# Fitting a minibinder to a Haloarculaceae Tat pathway signal protein

The starting design is a 64-residue minibinder that lays two helices and an aromatic tail against its target, a Tat pathway signal protein from Haloarculaceae. All structures and binding effects described here are computed rather than measured.

Target sequence: MEITRRHLVQALGTIGAGLSTAGCLTFDGADSTETPAATATPTPATGWATQIPETPPNVSCSAASRPMAEPVDRKGALAARRYPGRPPSEPAGEGAVEYATAFELAYRQNAEMLANTDMTTDGESDSYLTQFDISVQNFWVASGPANSAVVRLQYVGSGTIHPGTDFDYITQYVTYYIGSTRVVRARTTRNDFDGADALDPDPWENGNPVACFEGEGRTPSKLL

Starting design: MFDFDKDDNKIENLLFKMKYSLHRQIKQARKEGASKETIEKILSLLKELKIVQEMYEALFYYYR

Computed backbone of the complex, before any changes:
């Protein structure tokens, strides 16, 4: 069901009413009894990981960008999140998933801060983000070219905007290419993903660079 | 017409950059003692950009 974009503009101030069933299974149950087909398993012969190209995504590192947010000097306001630094040098499964998750959390928190901070003529902030989190429902991880990791996250998010507005995300899918010189993020706007076997969203087709490490801070420093 | 599968992140990044730039501009204008009228013009742009950004969030992120 598609509602026109103009109808949605008038409803935007009170979004967050999505307390429906879509999010009830999204907390971090440590062990799902379902059969997770694609989470943290080695690449099957026909799985999504077999579609990972053998060369890095062809994107300009100098075009890297991601949301940045200004601090809000209000009690309870969330601070902007720092993005992770350089990724781990080994594309290990859990480390790469933790990196992608931290990156996505920072990306979305900073985006929501930019979206939901109101300023007044006096420089005060009357509306601001006080709560934000994401909950990863499933993930997929594989080795990529040039000693990289490729991580797909399926997640939901939620947050609170002072005064008193809650919101919930529909299910989100992002794929991260995590290389030694750059991080590339792809997101889909479609909500019809139902298979684990495609590289979708595809950082090679739809990816944007979100971090660039070329020529900057050449000293290998601690990551994170 | 946008190709949303390819341009989604570019639109999102543009919105973030514009909002961030306007926040910096209003802070500078206040430091320089700009008139109330000038401040209100910048705030009006921020309000319009907020509407666009909220529409984007409602279409692609928020549960309906």
């Amino acid at each position: 069901m598609e509602i026109t974009r103009r109808h949605l503009v008038q409803a935007l101030g009170t979004i967050g009413a999505g307390l429906s069933t879509a999010g009830c299974l999204t907390f971090d149950g440590a062990d799902s009894t379902e059969t997770p087909a694609a989470t943290a398993t080695p690449t099957p012969a026909t799985g999504w990981a077999t579609q990972i190209p053998e060369t890095p995504p062809n994107v300009s590192c100098s075009a890297a960008s991601r949301p940045m947010a200004e601090p809000v000097d209000r009690k309870g306001a969330l601070a902007a999140r720092r993005y992770p630094g350089r990724p781990p040098s080994e594309p290990a499964g859990e480390g790469a998933v933790e990196y992608a998750t931290a990156f996505e959390l920072a990306y979305r928190q900073n985006a929501e801060m930019l979206a939901n901070t109101d300023m007044t003529t006096d420089g005060e902030s009357d509306s601001y983000l006080t709560q934000f989190d994401i909950s990863v429902q499933n993930f997929w991880v594989a080795s990529g070219p040039a000693n990289s990791a490729v991580v797909r996250l399926q997640y939901v998010g939620s947050g609170t905007i002072h005064p008193g507005t809650d919101f919930d995300y529909i299910t989100q899918y992002v794929t991260y290419y995590i290389g030694s010189t750059r991080v590339v993020r792809a997101r889909t706007t479609r909500n019809d993903f139902d298979g684990a076997d495609a590289l979708d969203p595809d950082p090679w087709e739809n990816g944007n660079p979100v971090a660039c490490f070329e020529g900057e801070g050449r000293t290998p420093s601690k990551l994170l | 017409m946008f190709d949303f599968d390819k341009d989604d992140n570019k639109i999102e990044n543009l919105l973030f950059k514009m909002k961030y730039s306007l926040h910096r501009q209003i802070k500078q204008a206040r430091k320089e003692g700009a008139s109330k009228e000038t401040i209100e013009k910048i705030l009006s742009l921020l309000k319009e950009l907020k509407i666009v950004q909220e529409m984007y969030e409602a279409l692609f992120y928020y549960y309906r």

Helix 1 runs from the target's Arg185 past Leu114 to Met119. Helix 2 returns alongside it, bringing aromatic residues to the target's Arg108 and Arg187. Below, substituted residues are always the binder's, and the partners they touch are the target's.

## The face of helix 1

Q: Asn9 rests on Asn208, and Arg24 grazes Glu70. If the starting design acquires Asn9 to Gln and Arg24 to Val, which way does binding move?

A: Probably nowhere; predicted binding stays about flat, and neither substitution is kept. Gln9 adds hydrogen bonds to Arg185, while Val24 has no steady partner.

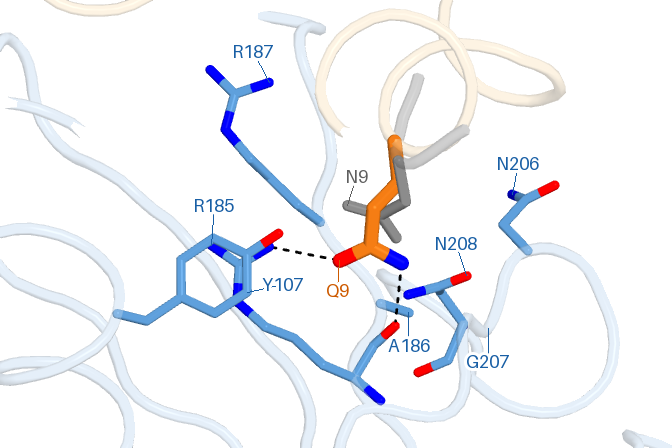
Asn9 to Gln near target Arg185 and Asn208, with the old side chain gray, the new one orange and target residues blue. In every panel, a dashed line is a polar contact in that particular model; the discussion ignores those that don't recur across predictions.

Q: Asn13 hydrogen-bonds to Ser65, and Tyr20 covers Met68, Ala69, Glu70 and Leu114. Is binding impaired by Asn13 to Val with Tyr20 to Ala?

A: Not at all; predicted binding is enhanced, and both carry forward. Val13 meets Asn208, and Ala20 makes no lasting contact. The binder shifts, its Phe16 leaving Tyr107, Ala111 and Leu114 for Ser65 and Arg66. Removing a bulky ring may allow a better seating, but neither substitution is tested alone.

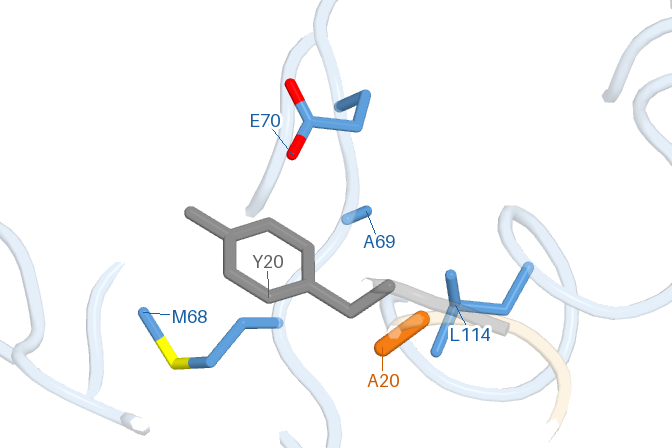
Tyr20 to Ala, with target Met68, Ala69, Glu70 and Leu114.

## The aromatic tip and the target's Pro67 patch

Q: Phe60 lies against Thr189, and its backbone hydrogen-bonds to Gln172 and Arg187. Any binding benefit from Phe60 to Leu?

A: None. It is a predicted liability and is dropped. Leu60 only brushes the target and loses those bonds, suggesting that the ring positions the backbone.

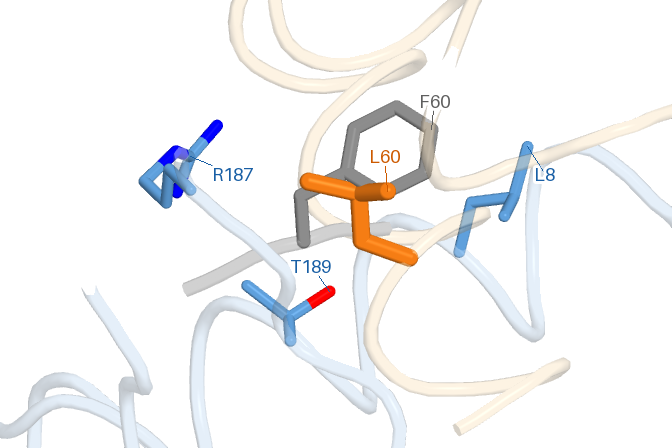
Phe60 to Leu, with target Leu8, Arg187 and Thr189.

Q: Gln53 touches Ala115, and Leu59 sits against Ile3, Thr4 and Leu8. Do Gln53 to Phe and Leu59 to Lys leave the target bound more firmly than the best design so far does?

A: No, far less firmly in the prediction, so both are discarded. No reliable pose emerges, leaving the new contacts unknown. Crowding at 53 or a charge in the nonpolar patch at 59 could be responsible.

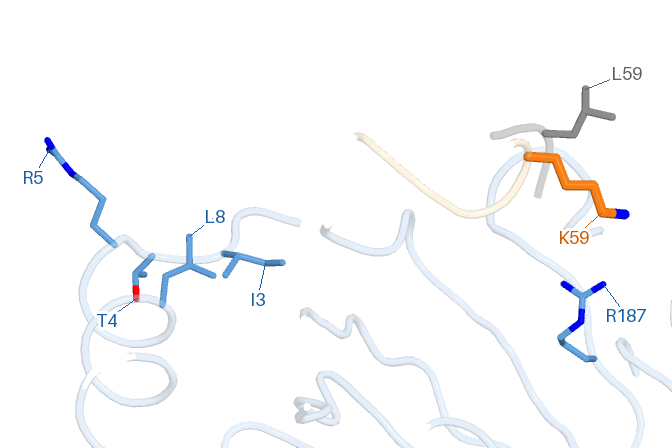
Leu59 to Lys, with target Ile3, Thr4 and Leu8.

Q: Phe16 covers Ser65, Arg66 and Pro67, while Tyr63 lies along Asp168 to Ile170. With Phe16 to Asp and Tyr63 to Phe, where would binding go?

A: Sharply downward, the prediction says, and neither stays. The binder cannot be placed with confidence. Trading a packed ring for a charge seems the harsher change, though Phe63 may contribute.

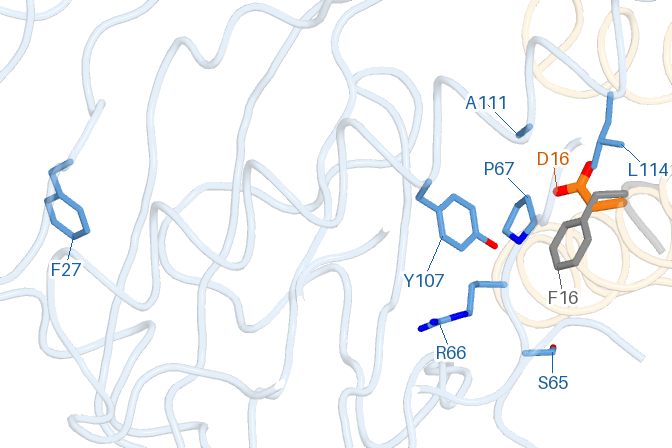
Phe16 to Asp, with target Ser65, Arg66 and Pro67.

Q: Asp5 grazes Arg5, and Phe16 spans Ser65 to Pro67. Do Asp5 to Leu and Phe16 to Asn impair binding?

A: Yes, predicted binding is impaired, and the pair is dropped. The Leu5 backbone hydrogen-bonds to Arg5, but Asn16 reaches only Pro67. A small amide probably covers this loop poorly.

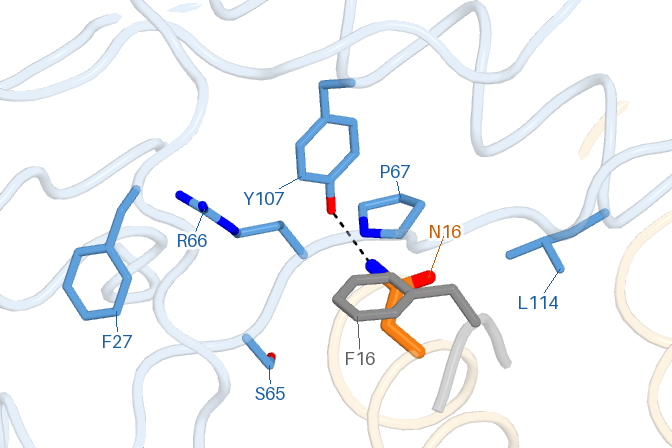
Phe16 to Asn, with target Ser65, Arg66 and Pro67.

Q: Met55 touches Ile3, His7 and Leu8. Tyr62 hydrogen-bonds to Glu112 and leans on Phe167 and Tyr169. Any benefit from Met55 to Ile with Tyr62 to Leu?

A: None; the pair is a computed liability and is set aside. The pose shifts, Ile55 loses steady contact, and Leu62 only skims the surface. Leucine's lack of a ring and hydroxyl may matter, as may isoleucine's shorter reach.

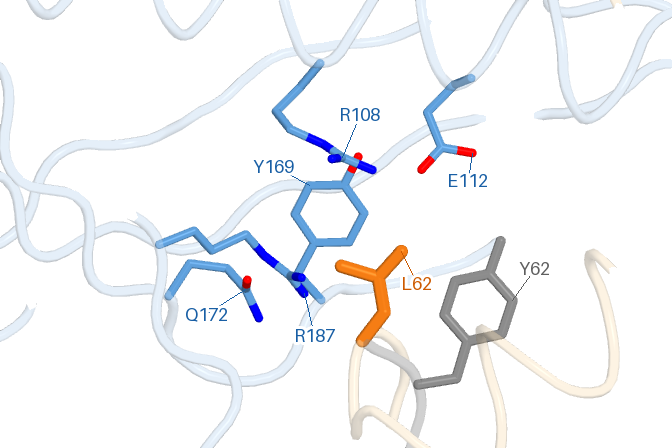
Tyr62 to Leu near target Arg108, Glu112 and Tyr169, with the old binder overlaid on the new pose.

## The middle and far end of helix 1

Q: Ile26 scarcely reaches Met119. Does Ile26 to Phe leave the target held more firmly?

A: Yes, more firmly as modelled, and Phe26 is kept. It settles against Met119, probably because the larger ring closes a gap to that flexible, nonpolar side chain.

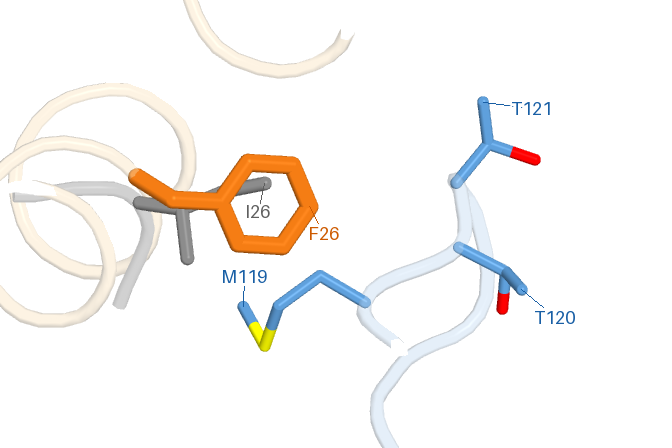
Ile26 to Phe, with target Met119, Thr120 and Thr121.

Q: Lys17 lightly touches target Phe27 and Ser65. If the best design so far acquires Lys17 to Tyr, which way does binding move?

A: Downward, by prediction, so Lys17 stays. Tyr17 finds no steady partner, although binder Glu12 gains packing against Tyr107. These contacts do not explain the decline.

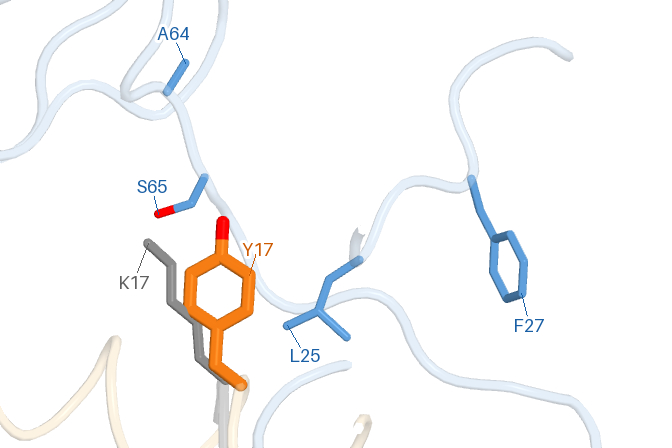
Lys17 to Tyr, with target Phe27 and Ser65.

Q: His23 rests on Met119, and binder Lys27 forms a salt bridge with Glu70. Is binding impaired by His23 to Asn with Lys27 to Arg?

A: Not at all; modelled binding is enhanced, and both are adopted. Asn23 grazes Leu114 and Met119, Arg27 adds packing to the salt bridge, and binder Lys19 gains a hydrogen bond to the Thr117 backbone. Arginine's broad charged group may help, but the credit cannot be divided.

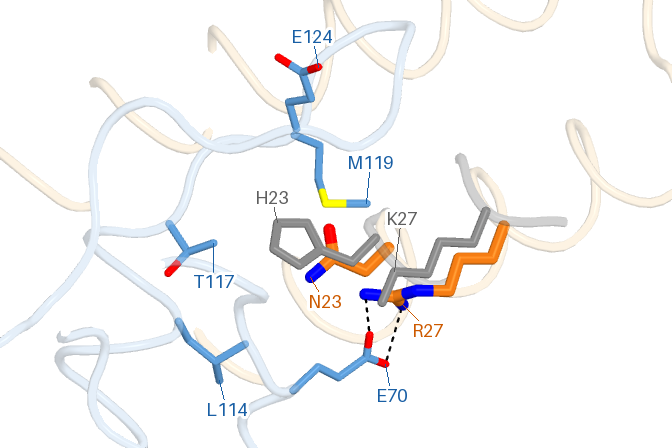
His23 to Asn and Lys27 to Arg, with target Glu70, Leu114 and Met119.

## Around the target's Arg108 and Arg187

Q: Tyr61 hydrogen-bonds to both arginines, contacts Tyr169 and Gln172, and pairs backbones with Ile170. Any benefit from Tyr61 to Asn?

A: None. It is a large predicted liability and is rejected. Asn61 merely brushes Ile170 and Asn191. Binder Tyr62 takes over the bonds to Arg108 and Ile170, but apparently cannot make up for the missing ring.

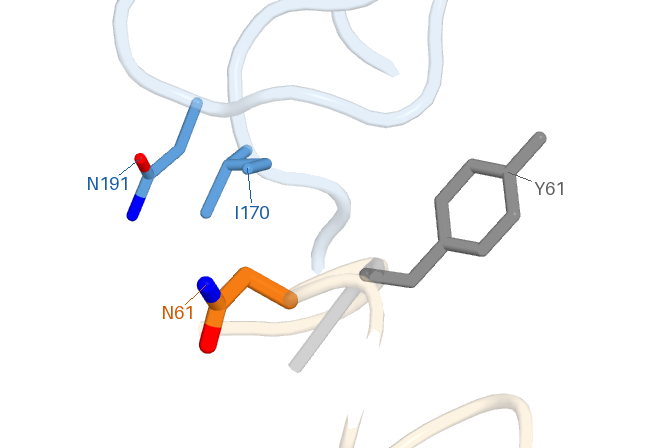
Tyr61 to Asn near target Ile170 and Asn191, with the old binder overlaid on the new pose.

Q: Phe60 still contacts Thr189, with backbone bonds to Gln172 and Arg187. In this updated design, does Phe60 to Leu hold the target more firmly?

A: No, far less firmly by prediction, so Phe60 remains. The pose shifts, and Leu60 hardly reaches Arg187 or Thr189. The backbone bonds vanish again, suggesting that being hydrophobic is not enough here.

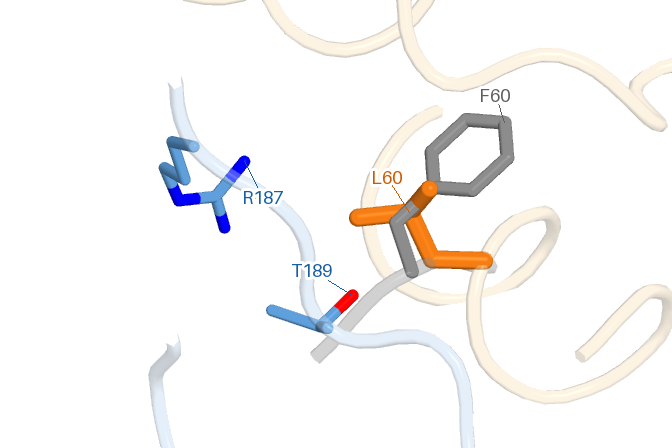
Phe60 to Leu near target Arg187 and Thr189, with the old binder overlaid on the new pose.

Q: Glu12 forms salt bridges with Arg108, Arg185 and Arg187, while Tyr62 meets Glu112, Phe167 and Tyr169. Where would Glu12 to Asp with Tyr62 to Asp move binding?

A: Downward, as computed, and neither is kept. In a shifted pose, Asp12 hydrogen-bonds to Tyr107 but loses Arg187, and Asp62 makes only a backbone bond to Asp168. Shorter reach at 12, or an acid replacing the ring beside Glu112, could explain it.

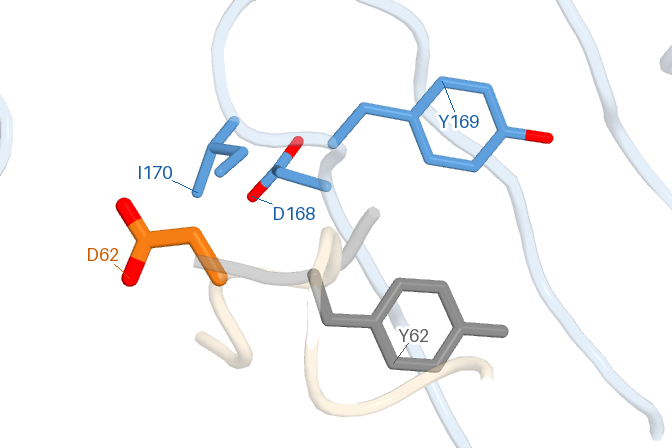
Tyr62 to Asp near target Asp168, Tyr169 and Ile170, with the old binder overlaid on the new pose.

## Along helix 2 and across to the amino-terminal region

Q: Glu48 lies against Ile15. Is binding impaired by Glu48 to Leu?

A: No, predicted binding is about preserved, and the best design so far stands. Leu48 also touches Ile15, so glutamate's nonpolar stem may already suffice.

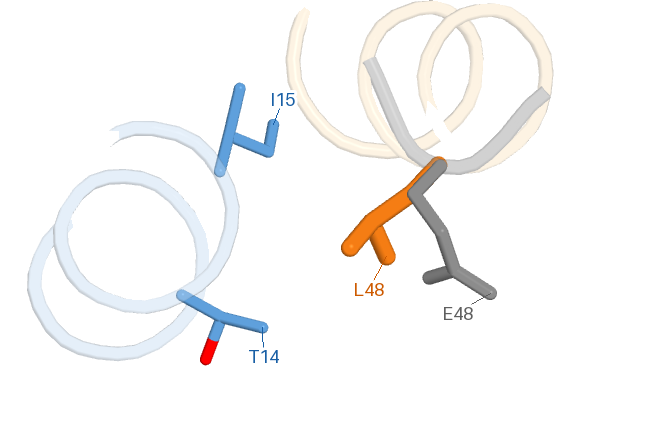
Glu48 to Leu, with target Thr14 and Ile15.

Q: Glu57 forms a salt bridge with Arg108 and sits near the like-charged Glu112. Any benefit from Glu57 to Asp?

A: Yes, a predicted benefit, and Asp57 carries forward. It loses the salt bridge yet remains near Glu112, so the contacts leave this gain unexplained.

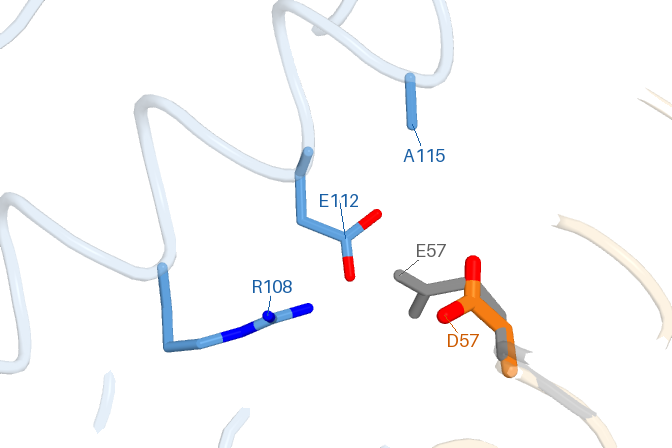
Glu57 to Asp, with target Arg108, Glu112 and Ala115.

Q: Phe4 touches Arg5 and Val9, and Phe16 spans Ser65 to Pro67. Do Phe4 to Trp and Phe16 to Val leave the target more firmly bound?

A: No, far less firmly as modelled, and the variant is dropped. Trp4 adds Leu8, but Val16 retains only Pro67, and binder Asn23 and Leu46 lose Met119. Reduced coverage of the loop is a plausible cause, though Trp4 may share the blame.

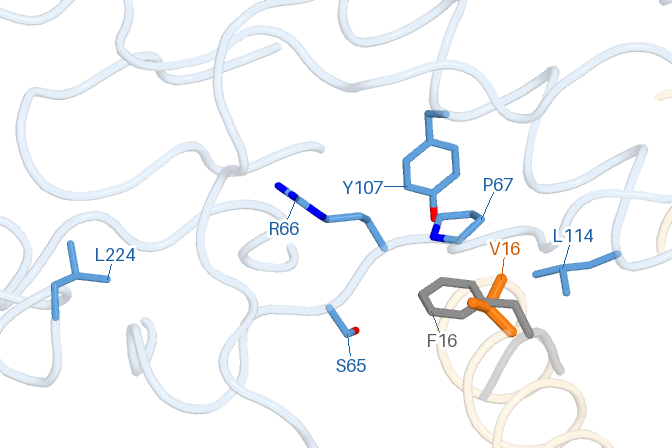
Phe16 to Val, with target Ser65, Arg66 and Pro67.

Q: Lys50 lies against Asp118 in a salt bridge. If the best design so far acquires Lys50 to Tyr, which way does binding move?

A: Steeply downward in the prediction, so Lys50 stays. Tyr50 only grazes Ala115, and binder Asn23 and Leu46 lose Met119. The charge pair probably holds this target loop in place.

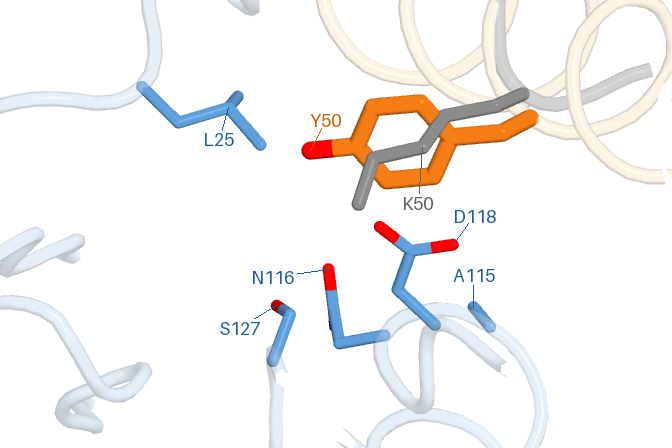
Lys50 to Tyr, with target Ala115 and Asp118.

## The whole interface

The best design overall carries Val13, Ala20, Asn23, Phe26, Arg27 and Asp57. It is predicted to be far better than the start, and its interface is modelled with confidence.

Final design: MFDFDKDDNKIEVLLFKMKASLNRQFRQARKEGASKETIEKILSLLKELKIVQEMYDALFYYYR

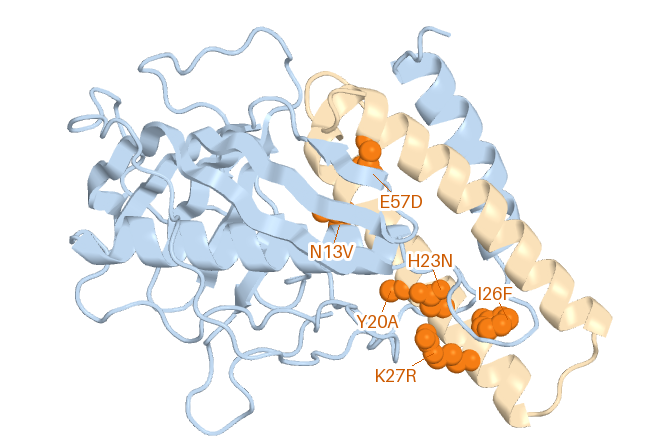
The final complex, with the target pale blue, the binder pale orange and side chains that differ from the start as orange spheres.

The predictions favor an aromatic tip on the binder, with Phe60 against Thr189 and Tyr61 bonded to Arg108 and Arg187. They also favor Lys50 opposite Asp118 and a large nonpolar ring at 26 against Met119. Each of these is supported by a single substitution.

Evidence from paired substitutions is less direct. It points to Phe16 across the target's Ser65 to Pro67 loop, Tyr62 beside Glu112, and a long acidic side chain at 12 among the target's arginines. Binder Val13 with Ala20, and Asn23 with Arg27, are favored as pairs. Asp57 is favored alone, for no evident reason.

The predictions discourage replacing the rings at binder positions 16, 60, 61 and 62 with smaller side chains, placing tyrosine at 17 or 50, and combining a ring at 53 with a positive charge at 59.